# Side-chain changes in an antibody against a bacterial IPT/TIG domain-containing protein

## The starting design

The starting design is an antibody Fv lying across an acidic stretch of a bacterial IPT/TIG domain-containing protein. All structures here are predictions, and all effects on binding are computed from them rather than measured.

Target sequence: MLSALLLIACTAAPPTVDAVSPAEGQPGDAVKILGDQLVEGTTATLGGQPVDGLTVRGLTLMEGKVPAGLAPGPVELVVTAPDGQSARKAAAFEVKGAPKEEVPCGGDYTAYSAVATDQQVIKLDRFYKKPKESREVIELHFRDIEAIEYQARVMDDGAWCSAILIRMKDGGRYLFDDDHDVDLKDRAQEIAQGIGRGIDVLAEEPRPEPEAE

Starting design: VH: DVQLQESGPSLVKPSQTLSLTCSVTGDSFNIKFSSWIRKFPGNRLEYMGYVFFDGYARYNPSLKSRISITRDTSKNQYYLDLNSVTTEDTATYYCANRNLKYWGQGTLVTVSA VL: DIVLTQSPATLSVTPGNSVSLSCRASQSVSNWLHWYQQKSHESPRLLIKFVSESMSGIPSRFSGSGSGTDFTLSINSVETEDFGMYFCQQSKNDPYTFGGGTKLEIK

This is the structural model for those sequences.
């Protein structure tokens, strides 16, 4: 009799959430939501935005894609069962900003980049002067690289700039080297050959002719 | 400000290896790789080659079989080795940055028996 | 190798007068031509890059012109501190090459 009364008052067990895997990414990236009682019809939000293409894969797993419209930073996961019960996990996922579109010859940092073939990575060793002196090391694995990009163009301020960028398979572009005075095309070609990737020549503008006197 | 300074022996015997060091001090943000240039008696300048920060080097073809340019990034130093020298290698040797804006003071190396 | 020929080999001038130094390339270097000054017991000093772009701190009396194969360094109203060697250098093709130099001396 007590069991029957509990069954009458008993709603479905509430959902629970354990993790988002991977724990970071960009809009459009595939994610897995791990938990329990993730019944058919359960919905999910990251940072208040509905997870795209959400598919329930049994009681412990949902799959989907990171929604658009998210500011970079940690966001909350909320799952909501069809009966309105929900579970939350604060800072469940770190939204990465869109890949930075780095401006050649921008002057924000000095890059001491290296091709480490034995480790199968390109290392970007970046030194910043402002707001304080600091150092950033970025490692780009060859398998994640789509192509080497070369460009030589006259920048908006009229200065000629030669640049090598690394285009990643995820769409990111990272500045490898730049110079106002040295043409980096041959070096870009050597890097592409050495890592087994193609080279894209984005621009090849000549250095401006000196003004006539 | 960036400062480059060459150091090494001032006298080397024929058939030996000439070895020089370029030390970089000051604002190292501006030094991506080191070039080596030499000035012969009679004021002839020759670009010898350079090394990138990652150790990749390119050399003047006239020196290809004899020259090695290397670096030690932990010491902020760049090295020139020139093998099998003759009296014709007597010169003042300079290190410089990539666009040849910053030069060391130069070091005279005499090759003499 | 691109040969750079400088003329004259020696140029004697009275301070206050103006001079022009010539550099000729054996093949076109476009505008990848640079000028250096070297005084006695000093390192070369980059004066002008890419034909006519003066480096910071270079007196306005120095100017460069030309294109392709023929280049000129001009010094208006030579001062006593200007005496020394002047070299042109090309960075169009590997290896980079220098001219034989022009010695500027007091008359």
């Amino acid at each position: 009799m007590l069991s029957a009364l509990l069954l009458i008052a008993c709603t479905a067990a509430p959902p629970t959430v354990d993790a988002v895997s991977p724990a970071e990414g960009q809009p459009g990236d595939a994610v897995k939501i791990l938990g329990d009682q993730l019944v058919e019809g359960t919905t999910a939000t990251l940072g208040g935005q509905p997870v795209d293409g959400l598919t329930v894969r049994g009681l412990t797993l949902m799959e989907g894609k990171v929604p658009a419209g998210l500011a970079p930073g940690p966001v909350e996961l909320v799952v909501t069962a069809p009966d309105g019960q929900s579970a939350r996990k604060a800072a469940a996922f770190e939204v990465k900003g869109a890949p930075k579109e780095e401006v050649p010859c921008g002057g924000d940092y000095t890059a001491y980049s290296a091709v480490a073939t034995d480790q199968q990575v390109i290392k970007l060793d970046r030194f910043y002067k402002k707001p304080k002196e600091s150092r950033e090391v970025i490692e780009l694995h060859f398998r994640d690289i789509e192509a080497i990009e070369y460009q030589a163009r006259v920048m908006d301020d009229g200065a000629w700039c030669s640049a090598i960028l690394i285009r990643m398979k995820d769409g990111g572009r990272y500045l490898f080297d730049d110079d106002h005075d040295v043409d980096l095309k041959d070096r870009a070609q050597e890097i592409a050959q050495g890592i087994g990737r193609g080279i894209d020549v984005l621009a090849e503008e000549p250095r401006p002719e000196p003004e006539a006197e | 400000d960036v400062q480059l300074q060459e150091s090494g022996p001032s006298l080397v015997k024929p058939s030996q290896t000439l070895s020089l060091t370029c030390s970089v001090t000051g604002d190292s943000f501006n030094i991506k790789f080191s070039s080596w240039i030499r000035k012969f008696p009679g004021n002839r300048l020759e670009y010898m080659g350079y090394v990138f920060f990652d150790g990749y080097a390119r050399y003047n073809p006239s020196l290809k079989s004899r020259i090695s340019i290397t670096r030690d990034t932990s010491k902020n130093q760049y090295y020139l080795d020139l093998n099998s020298v003759t009296t014709e290698d007597t010169a003042t040797y300079y290190c410089a940055n990539r666009n040849l804006k910053y030069w060391g003071q130069g070091t005279l190396v005499t090759v003499s028996a | 190798d691109i040969v750079l020929t400088q003329s004259p080999a020696t140029l004697s001038v009275t301070p206050g007068n103006s001079v022009s130094l010539s550099c000729r390339a054996s093949q076109s270097v476009s505008n990848w031509l640079h000028w250096y000054q070297q005084k006695s017991h000093e390192s070369p000093r980059l004066l002008i890059k890419f034909v006519s772009e003066s480096m910071s701190g270079i007196p306005s009396r120095f100017s460069g012109s030309g294109s392709g194969t023929d280049f000129t360094l001009s010094i208006n109203s030579v001062e006593t501190e200007d005496f020394g060697m002047y070299f042109c250098q090309q960075s169009k093709n590997d290896p980079y090459t220098f001219g034989g130099g022009t010695k500027l001396e007091i008359k």

Numbering runs sequentially along each chain. The prefixes H: and L: mark the antibody's heavy and light chains, and unprefixed residues belong to the target.

H:Lys32 and H:Arg98 face a strand carrying Asp177, Asp178 and Asp179, while H:Asn99 and L:Lys49 meet Asp181 in the loop that follows. CDR-H2 spans Tyr112 and Ala114 on another strand and Arg187 and Glu190 on a helix. The light chain also covers Trp160 and the loop from Arg207 to Pro210.

Each design is made from the best one so far, called the parent, and compared with it.

## Design 1: L:K49S

The framework residue L:Lys49 lies against Asp181 and forms a salt bridge with it. The L:K49S variant's predicted affinity sinks below the parent's.

Serine keeps no steady contact with the target. It probably lacks both the reach and the charge to engage the aspartate, so lysine stays.

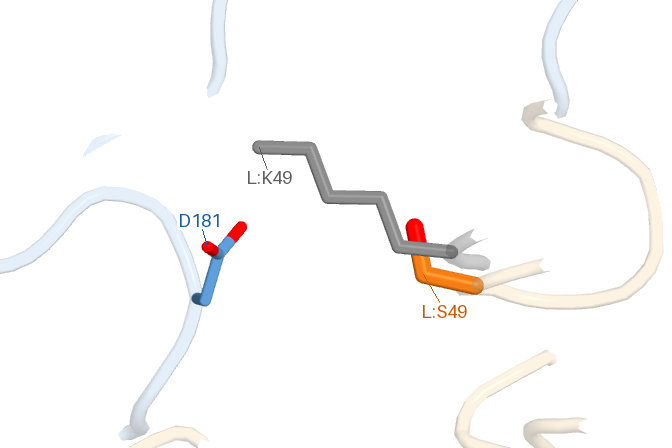
L:K49S beside Asp181, with the old side chain in gray, the new one in orange and the target in blue. These views use one predicted model apiece and draw its polar contacts as dashes; a bond that most other predictions lack is treated as absent in the text.

## Design 2: H:F29P

H:Phe29, in CDR-H1, rests on Thr110 and Lys129. In the prediction, H:F29P leaves the antibody binding about as tightly as before.

The ring's contacts disappear, but the backbones of H:Pro29 and H:Asn30 hydrogen-bond to Tyr112. The gain may offset the loss, and the parent is retained.

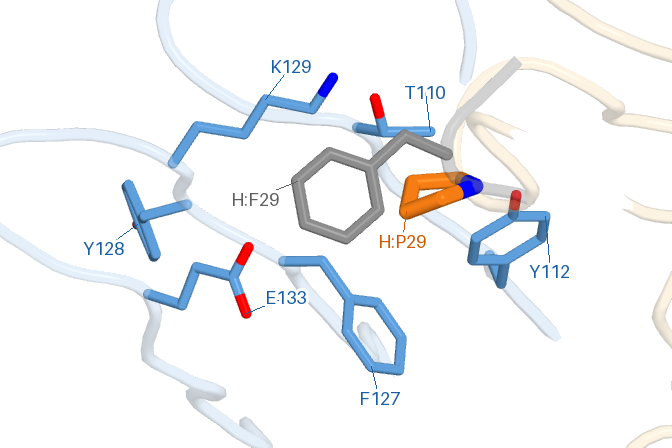
H:F29P with nearby Thr110, Tyr112, Phe127 and Lys129.

## Design 3: H:F29L + H:Y56F + L:N31H

Alongside another change at H:Phe29, this design alters H:Tyr56, which lies on Arg187 and Glu190 and hydrogen-bonds to the latter. It also alters L:Asn31, which bonds to the backbone of Arg207 and Pro208. The computed verdict is a loss.

H:Leu29 meets Phe127 and makes a backbone hydrogen bond to Thr110. L:His31 keeps the asparagine's bonds and settles against Pro208, Glu209 and Pro210. H:Phe56 stays on the helix but has no hydroxyl to offer Glu190. The cost cannot be assigned to any one change, and all are dropped.

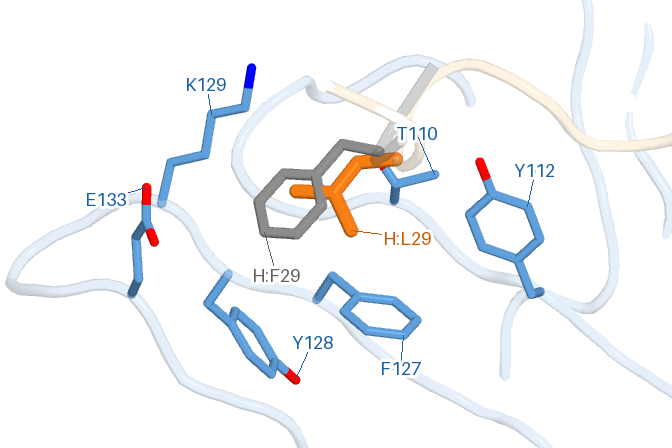
H:F29L among Thr110, Tyr112, Phe127 and Lys129.

## Design 4: H:F33Q

H:Phe33, in CDR-H1, has no lasting contact with the target. The H:F33Q variant's modelled affinity rises above the parent's.

Glutamine makes no steady contact either, and H:Tyr56 loses its hydrogen bond to Glu190, so the contacts do not explain the gain. An indirect effect on the loop's shape is possible. This design becomes the parent.

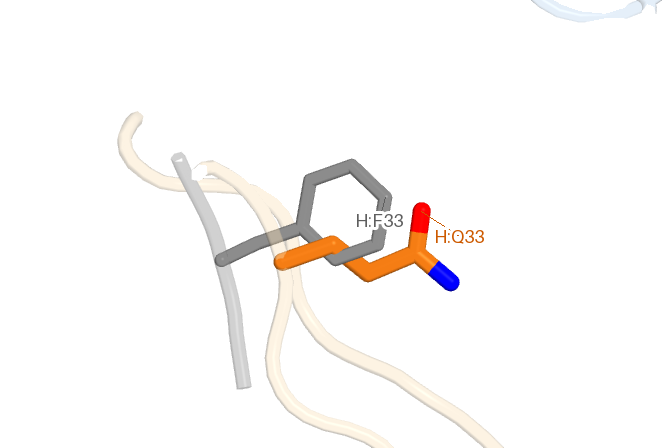
H:F33Q, with no target residue close enough to draw.

## Design 5: H:N30F + H:I31S + H:F52Y

In this parent, the H:Asn30 backbone hydrogen-bonds to Tyr112, H:Ile31 grazes the same tyrosine, and H:Phe52 only brushes Arg187. Together, the changes are predicted to tighten binding.

H:Phe30 keeps the backbone bond and adds its ring against Tyr112, H:Ser31 remains marginal, and H:Tyr52 lies more fully on Arg187. Elsewhere, H:Arg58 gains a salt bridge to Asp186, H:Arg98 loses its bridges to Asp177 and Asp179, and H:Phe29 loses a backbone bond to Tyr112.

Aromatic rings pack well against both tyrosine and the flat guanidinium group of arginine, which may account for the gain, although no change is isolated. All three are carried forward.

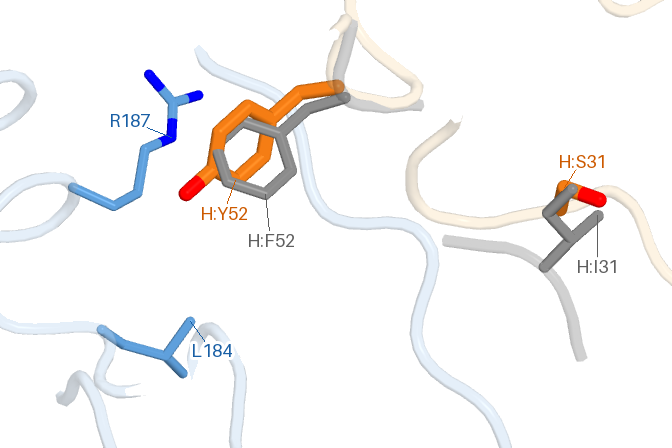
H:F52Y and H:I31S, shown with Leu184 and Arg187.

## Design 6: H:F29Q + L:N31F + L:F50Y

H:Phe29 now sits against Tyr112 and Lys129, L:Asn31 skims Arg207 through Glu209, and L:Phe50 lies on Asp181 and Arg207. The predicted verdict is a large loss.

The antibody no longer takes up a reliable pose, so there are no new contacts to interpret and no way to single out a cause. The parent stands.

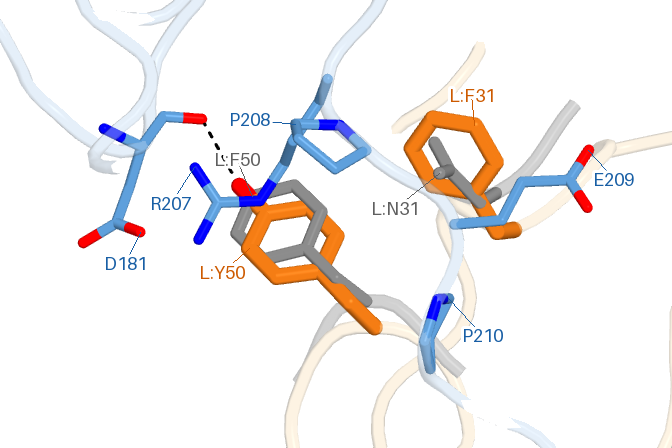
L:F50Y and L:N31F near Asp181 and the loop from Arg207 to Pro210.

## Design 7: H:D54Q

H:Asp54, in CDR-H2, touches Ala114, hydrogen-bonds to the Val115 backbone and forms a salt bridge with Arg187. The variant's expected affinity falls far below the parent's.

Its placement on the target is uncertain. A short carboxylate seems suited to linking the strand and the helix here, whereas glutamine is longer and uncharged. Aspartate is kept.

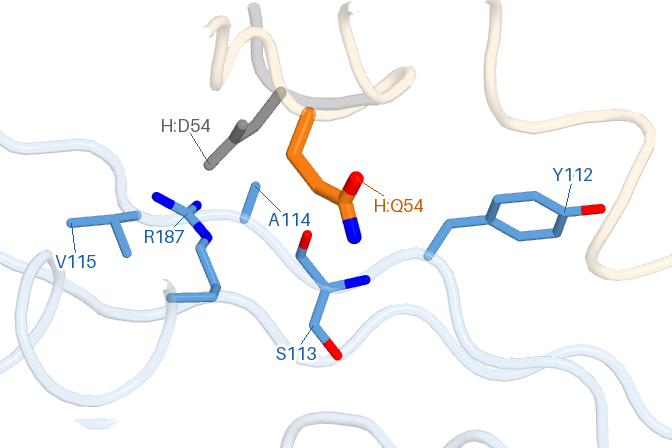
H:D54Q laid onto the parent's pose, near Ala114, Val115 and Arg187.

## Design 8: H:F30W + H:F53M + L:F50R

H:Phe30 and H:Phe53 both press on Tyr112, while L:Phe50 covers Asp181 and Arg207. Replacing them is predicted to leave the antibody binding much less tightly.

No dependable pose emerges. Disturbed packing around Tyr112 could contribute, as could a positive charge beside Arg207, but the design cannot separate these effects. It is set aside.

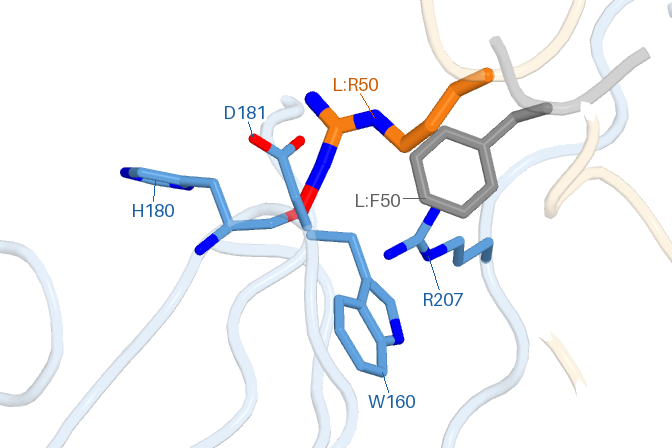
L:F50R with Trp160, His180, Asp181 and Arg207.

## Design 9: H:K32Q

H:Lys32, in CDR-H1, runs along Tyr112 and ends in a salt bridge to Asp177. For H:K32Q, the computed verdict is a large loss.

Glutamine only grazes Ala111 and Asp177, and H:Phe30 no longer packs against Tyr112. Lysine probably serves twice over, with its hydrocarbon stem against the ring and its charged tip at the acidic strand. It stays.

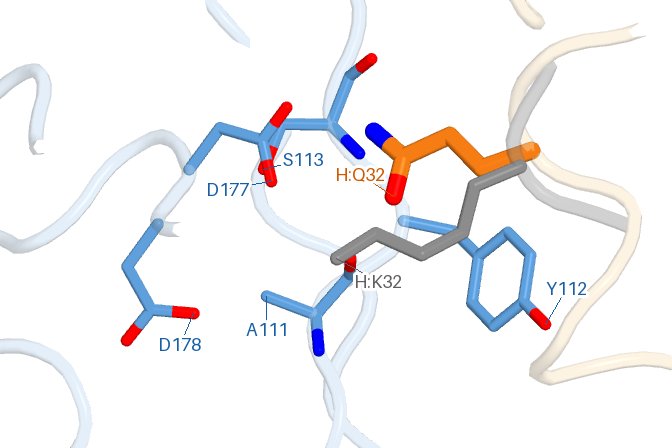
H:K32Q near Ala111, Tyr112, Asp177 and Asp178.

## Design 10: H:S31W + H:R58Y + L:W32H

H:Ser31 hardly reaches Tyr112, H:Arg58 forms salt bridges with Asp186 and Glu190, and L:Trp32 lies against Trp160, Asp183 and Arg207. This variant's predicted affinity drops well below the parent's.

Neither H:Tyr58 nor L:His32 holds a steady contact. H:Trp31 and H:Phe29 make backbone bonds to Tyr112, while H:Phe30 shifts from that ring to Thr110 and Lys129. Lost charge pairing, lost tryptophan packing and the rearranged loop are all plausible causes. None of the changes is kept.

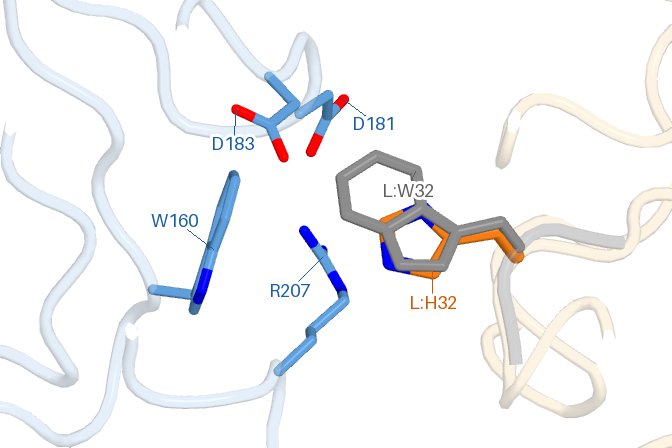
L:W32H beside Trp160, Asp181, Asp183 and Arg207.

## Design 11: H:S31I

This change restores the original isoleucine at H:Ser31, on the fringe of Tyr112. In the model, H:S31I leaves the antibody binding more tightly.

Isoleucine makes only glancing contact itself, but H:Arg98 regains its salt bridges to Asp177 and Asp179. The branched side chain may support a loop arrangement that lets the arginine reach them. The result also suggests that design 5 improved despite its serine. This design becomes the parent.

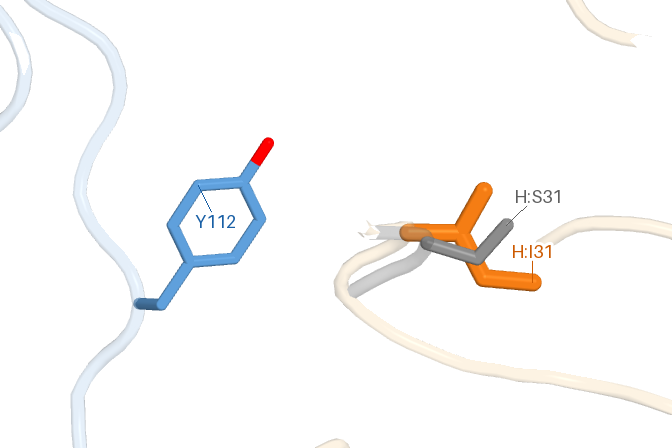
H:S31I next to Tyr112.

## Design 12: H:K32H

H:Lys32 now lies along Tyr112, pairs with Asp177 and Asp178, and hydrogen-bonds to the Asp178 backbone. The predicted verdict on H:K32H is a large loss.

Histidine still meets Tyr112 and hydrogen-bonds to Asp177 and the Ala111 backbone. However, the lysine's salt bridges vanish, as do those of H:Arg98. Like glutamine, histidine is shorter than lysine and largely uncharged at neutral pH, suggesting that this site needs reach and positive charge. Lysine remains.

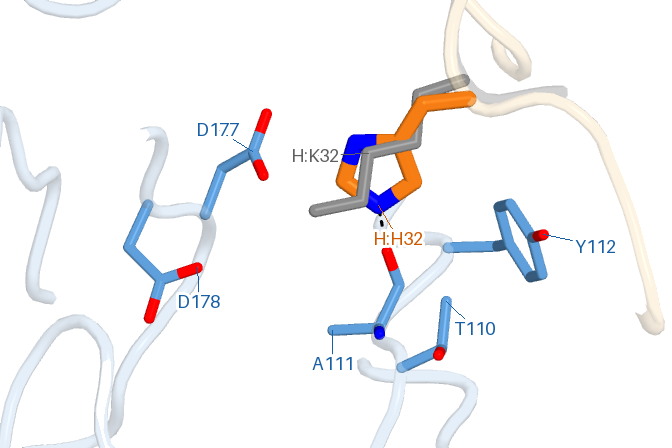
H:K32H among Ala111, Tyr112, Asp177 and Asp178.

## Design 13: H:D54T

H:Asp54 still contacts Ala114, the Val115 backbone and Arg187. With threonine in its place, computed affinity sinks far below the parent's.

The pose again becomes unreliable. Threonine is close to aspartate in size yet fares poorly, as glutamine does, which points to the carboxylate as the feature that matters. The parent is unchanged.

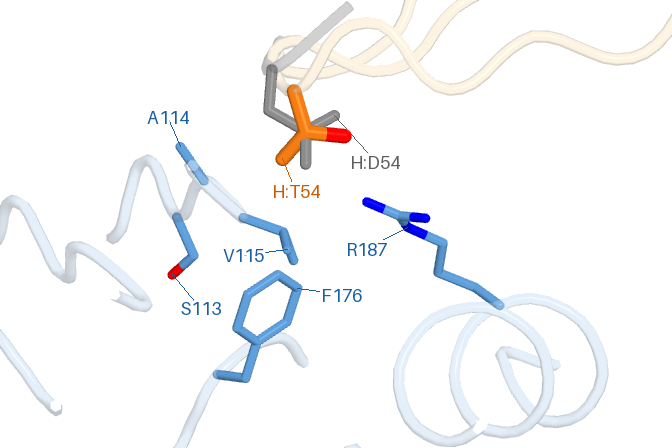
H:D54T laid onto the parent's pose, near Ala114, Val115, Phe176 and Arg187.

## Design 14: H:F30N + H:Y52V + L:S30N

H:Phe30 engages Tyr112 through its ring and backbone, H:Tyr52 rests on Arg187, and L:Ser30 has no steady target contact. The combination is expected to weaken binding.

H:Asn30 only brushes Tyr112, and neither H:Val52 nor L:Asn30 engages the target. H:Phe29 picks up Phe127 and a backbone bond to Tyr112, apparently without making up the difference. The result fits a role for the rings introduced in design 5, without showing which matters more, and both stay.

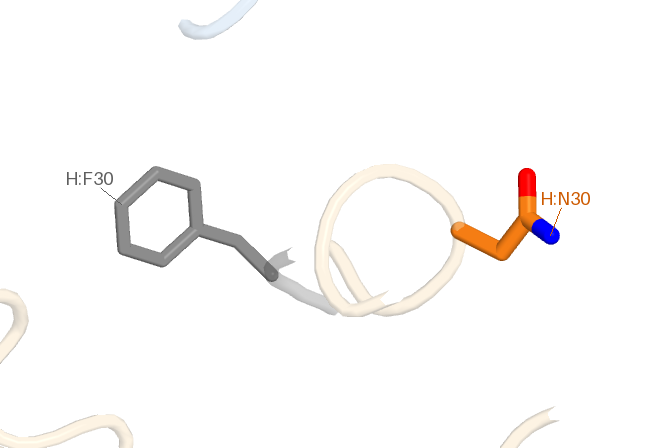
H:F30N, with the parent laid onto the new pose and no target residue close enough to draw.

## Design 15: L:F50G

L:Phe50, in CDR-L2, is still seated against Asp181 and Arg207. The modelled verdict on L:F50G is a loss.

Glycine scarcely touches Arg207, and L:Glu53 loses its salt bridge to that residue. H:Phe29 gains contact with Phe127, and H:Arg98 with Asp179 and the Asp178 backbone. The ring probably both fills space and steadies Arg207 for the glutamate, so it is retained.

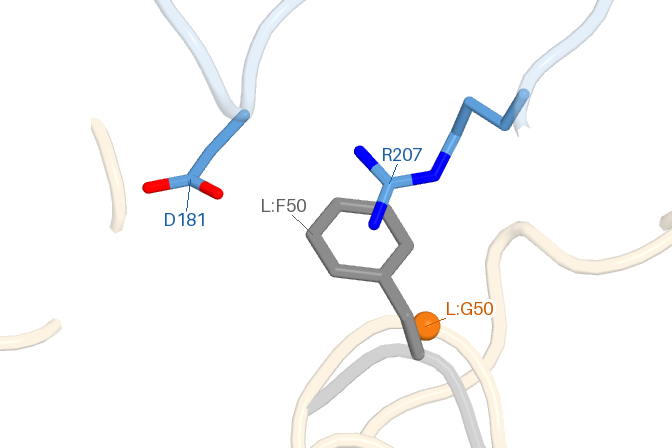
L:F50G beside Asp181 and Arg207.

## The final design

Design 11 is the best overall. It differs from the start by H:N30F + H:F33Q + H:F52Y and is predicted to bind far better, with a confidently modelled interface.

Final design: VH: DVQLQESGPSLVKPSQTLSLTCSVTGDSFFIKQSSWIRKFPGNRLEYMGYVYFDGYARYNPSLKSRISITRDTSKNQYYLDLNSVTTEDTATYYCANRNLKYWGQGTLVTVSA VL: DIVLTQSPATLSVTPGNSVSLSCRASQSVSNWLHWYQQKSHESPRLLIKFVSESMSGIPSRFSGSGSGTDFTLSINSVETEDFGMYFCQQSKNDPYTFGGGTKLEIK

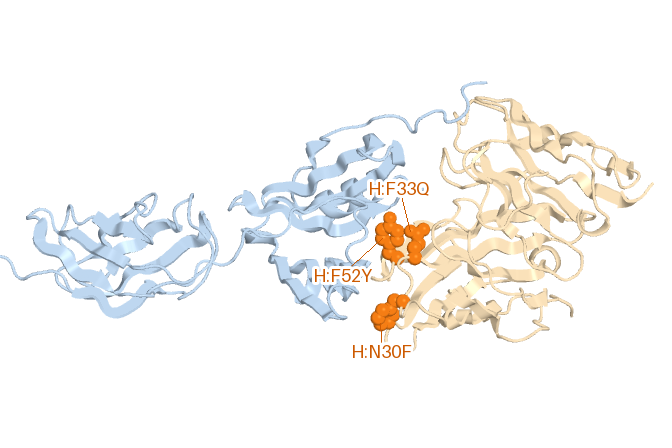
The final complex, with the target in pale blue, the antibody in pale orange and side chains that differ from the start as orange spheres.

## What the target wants

The predictions favor long, positively charged side chains facing the aspartates: H:Lys32 at Asp177 and Asp178, and L:Lys49 at Asp181. H:Arg98 at Asp177 and Asp179 and H:Arg58 at Asp186 fit this pattern, though neither is changed alone. Opposite Arg187 and the Val115 backbone, they favor the short carboxylate of H:Asp54.

Aromatic rings supply much of the packing. H:Phe30 and H:Phe53 meet Tyr112, H:Tyr52 and H:Tyr56 meet Arg187, L:Trp32 meets Trp160, and L:Phe50 meets Asp181 and Arg207. Only the last is tested by a single change. The models also prefer H:Ile31 to serine and H:Gln33 to phenylalanine, although neither makes much contact.

The changes to avoid, on these predictions, are neutral replacements for H:Lys32, H:Asp54 or L:Lys49, even ones that can hydrogen-bond, and removal of the ring at L:Phe50.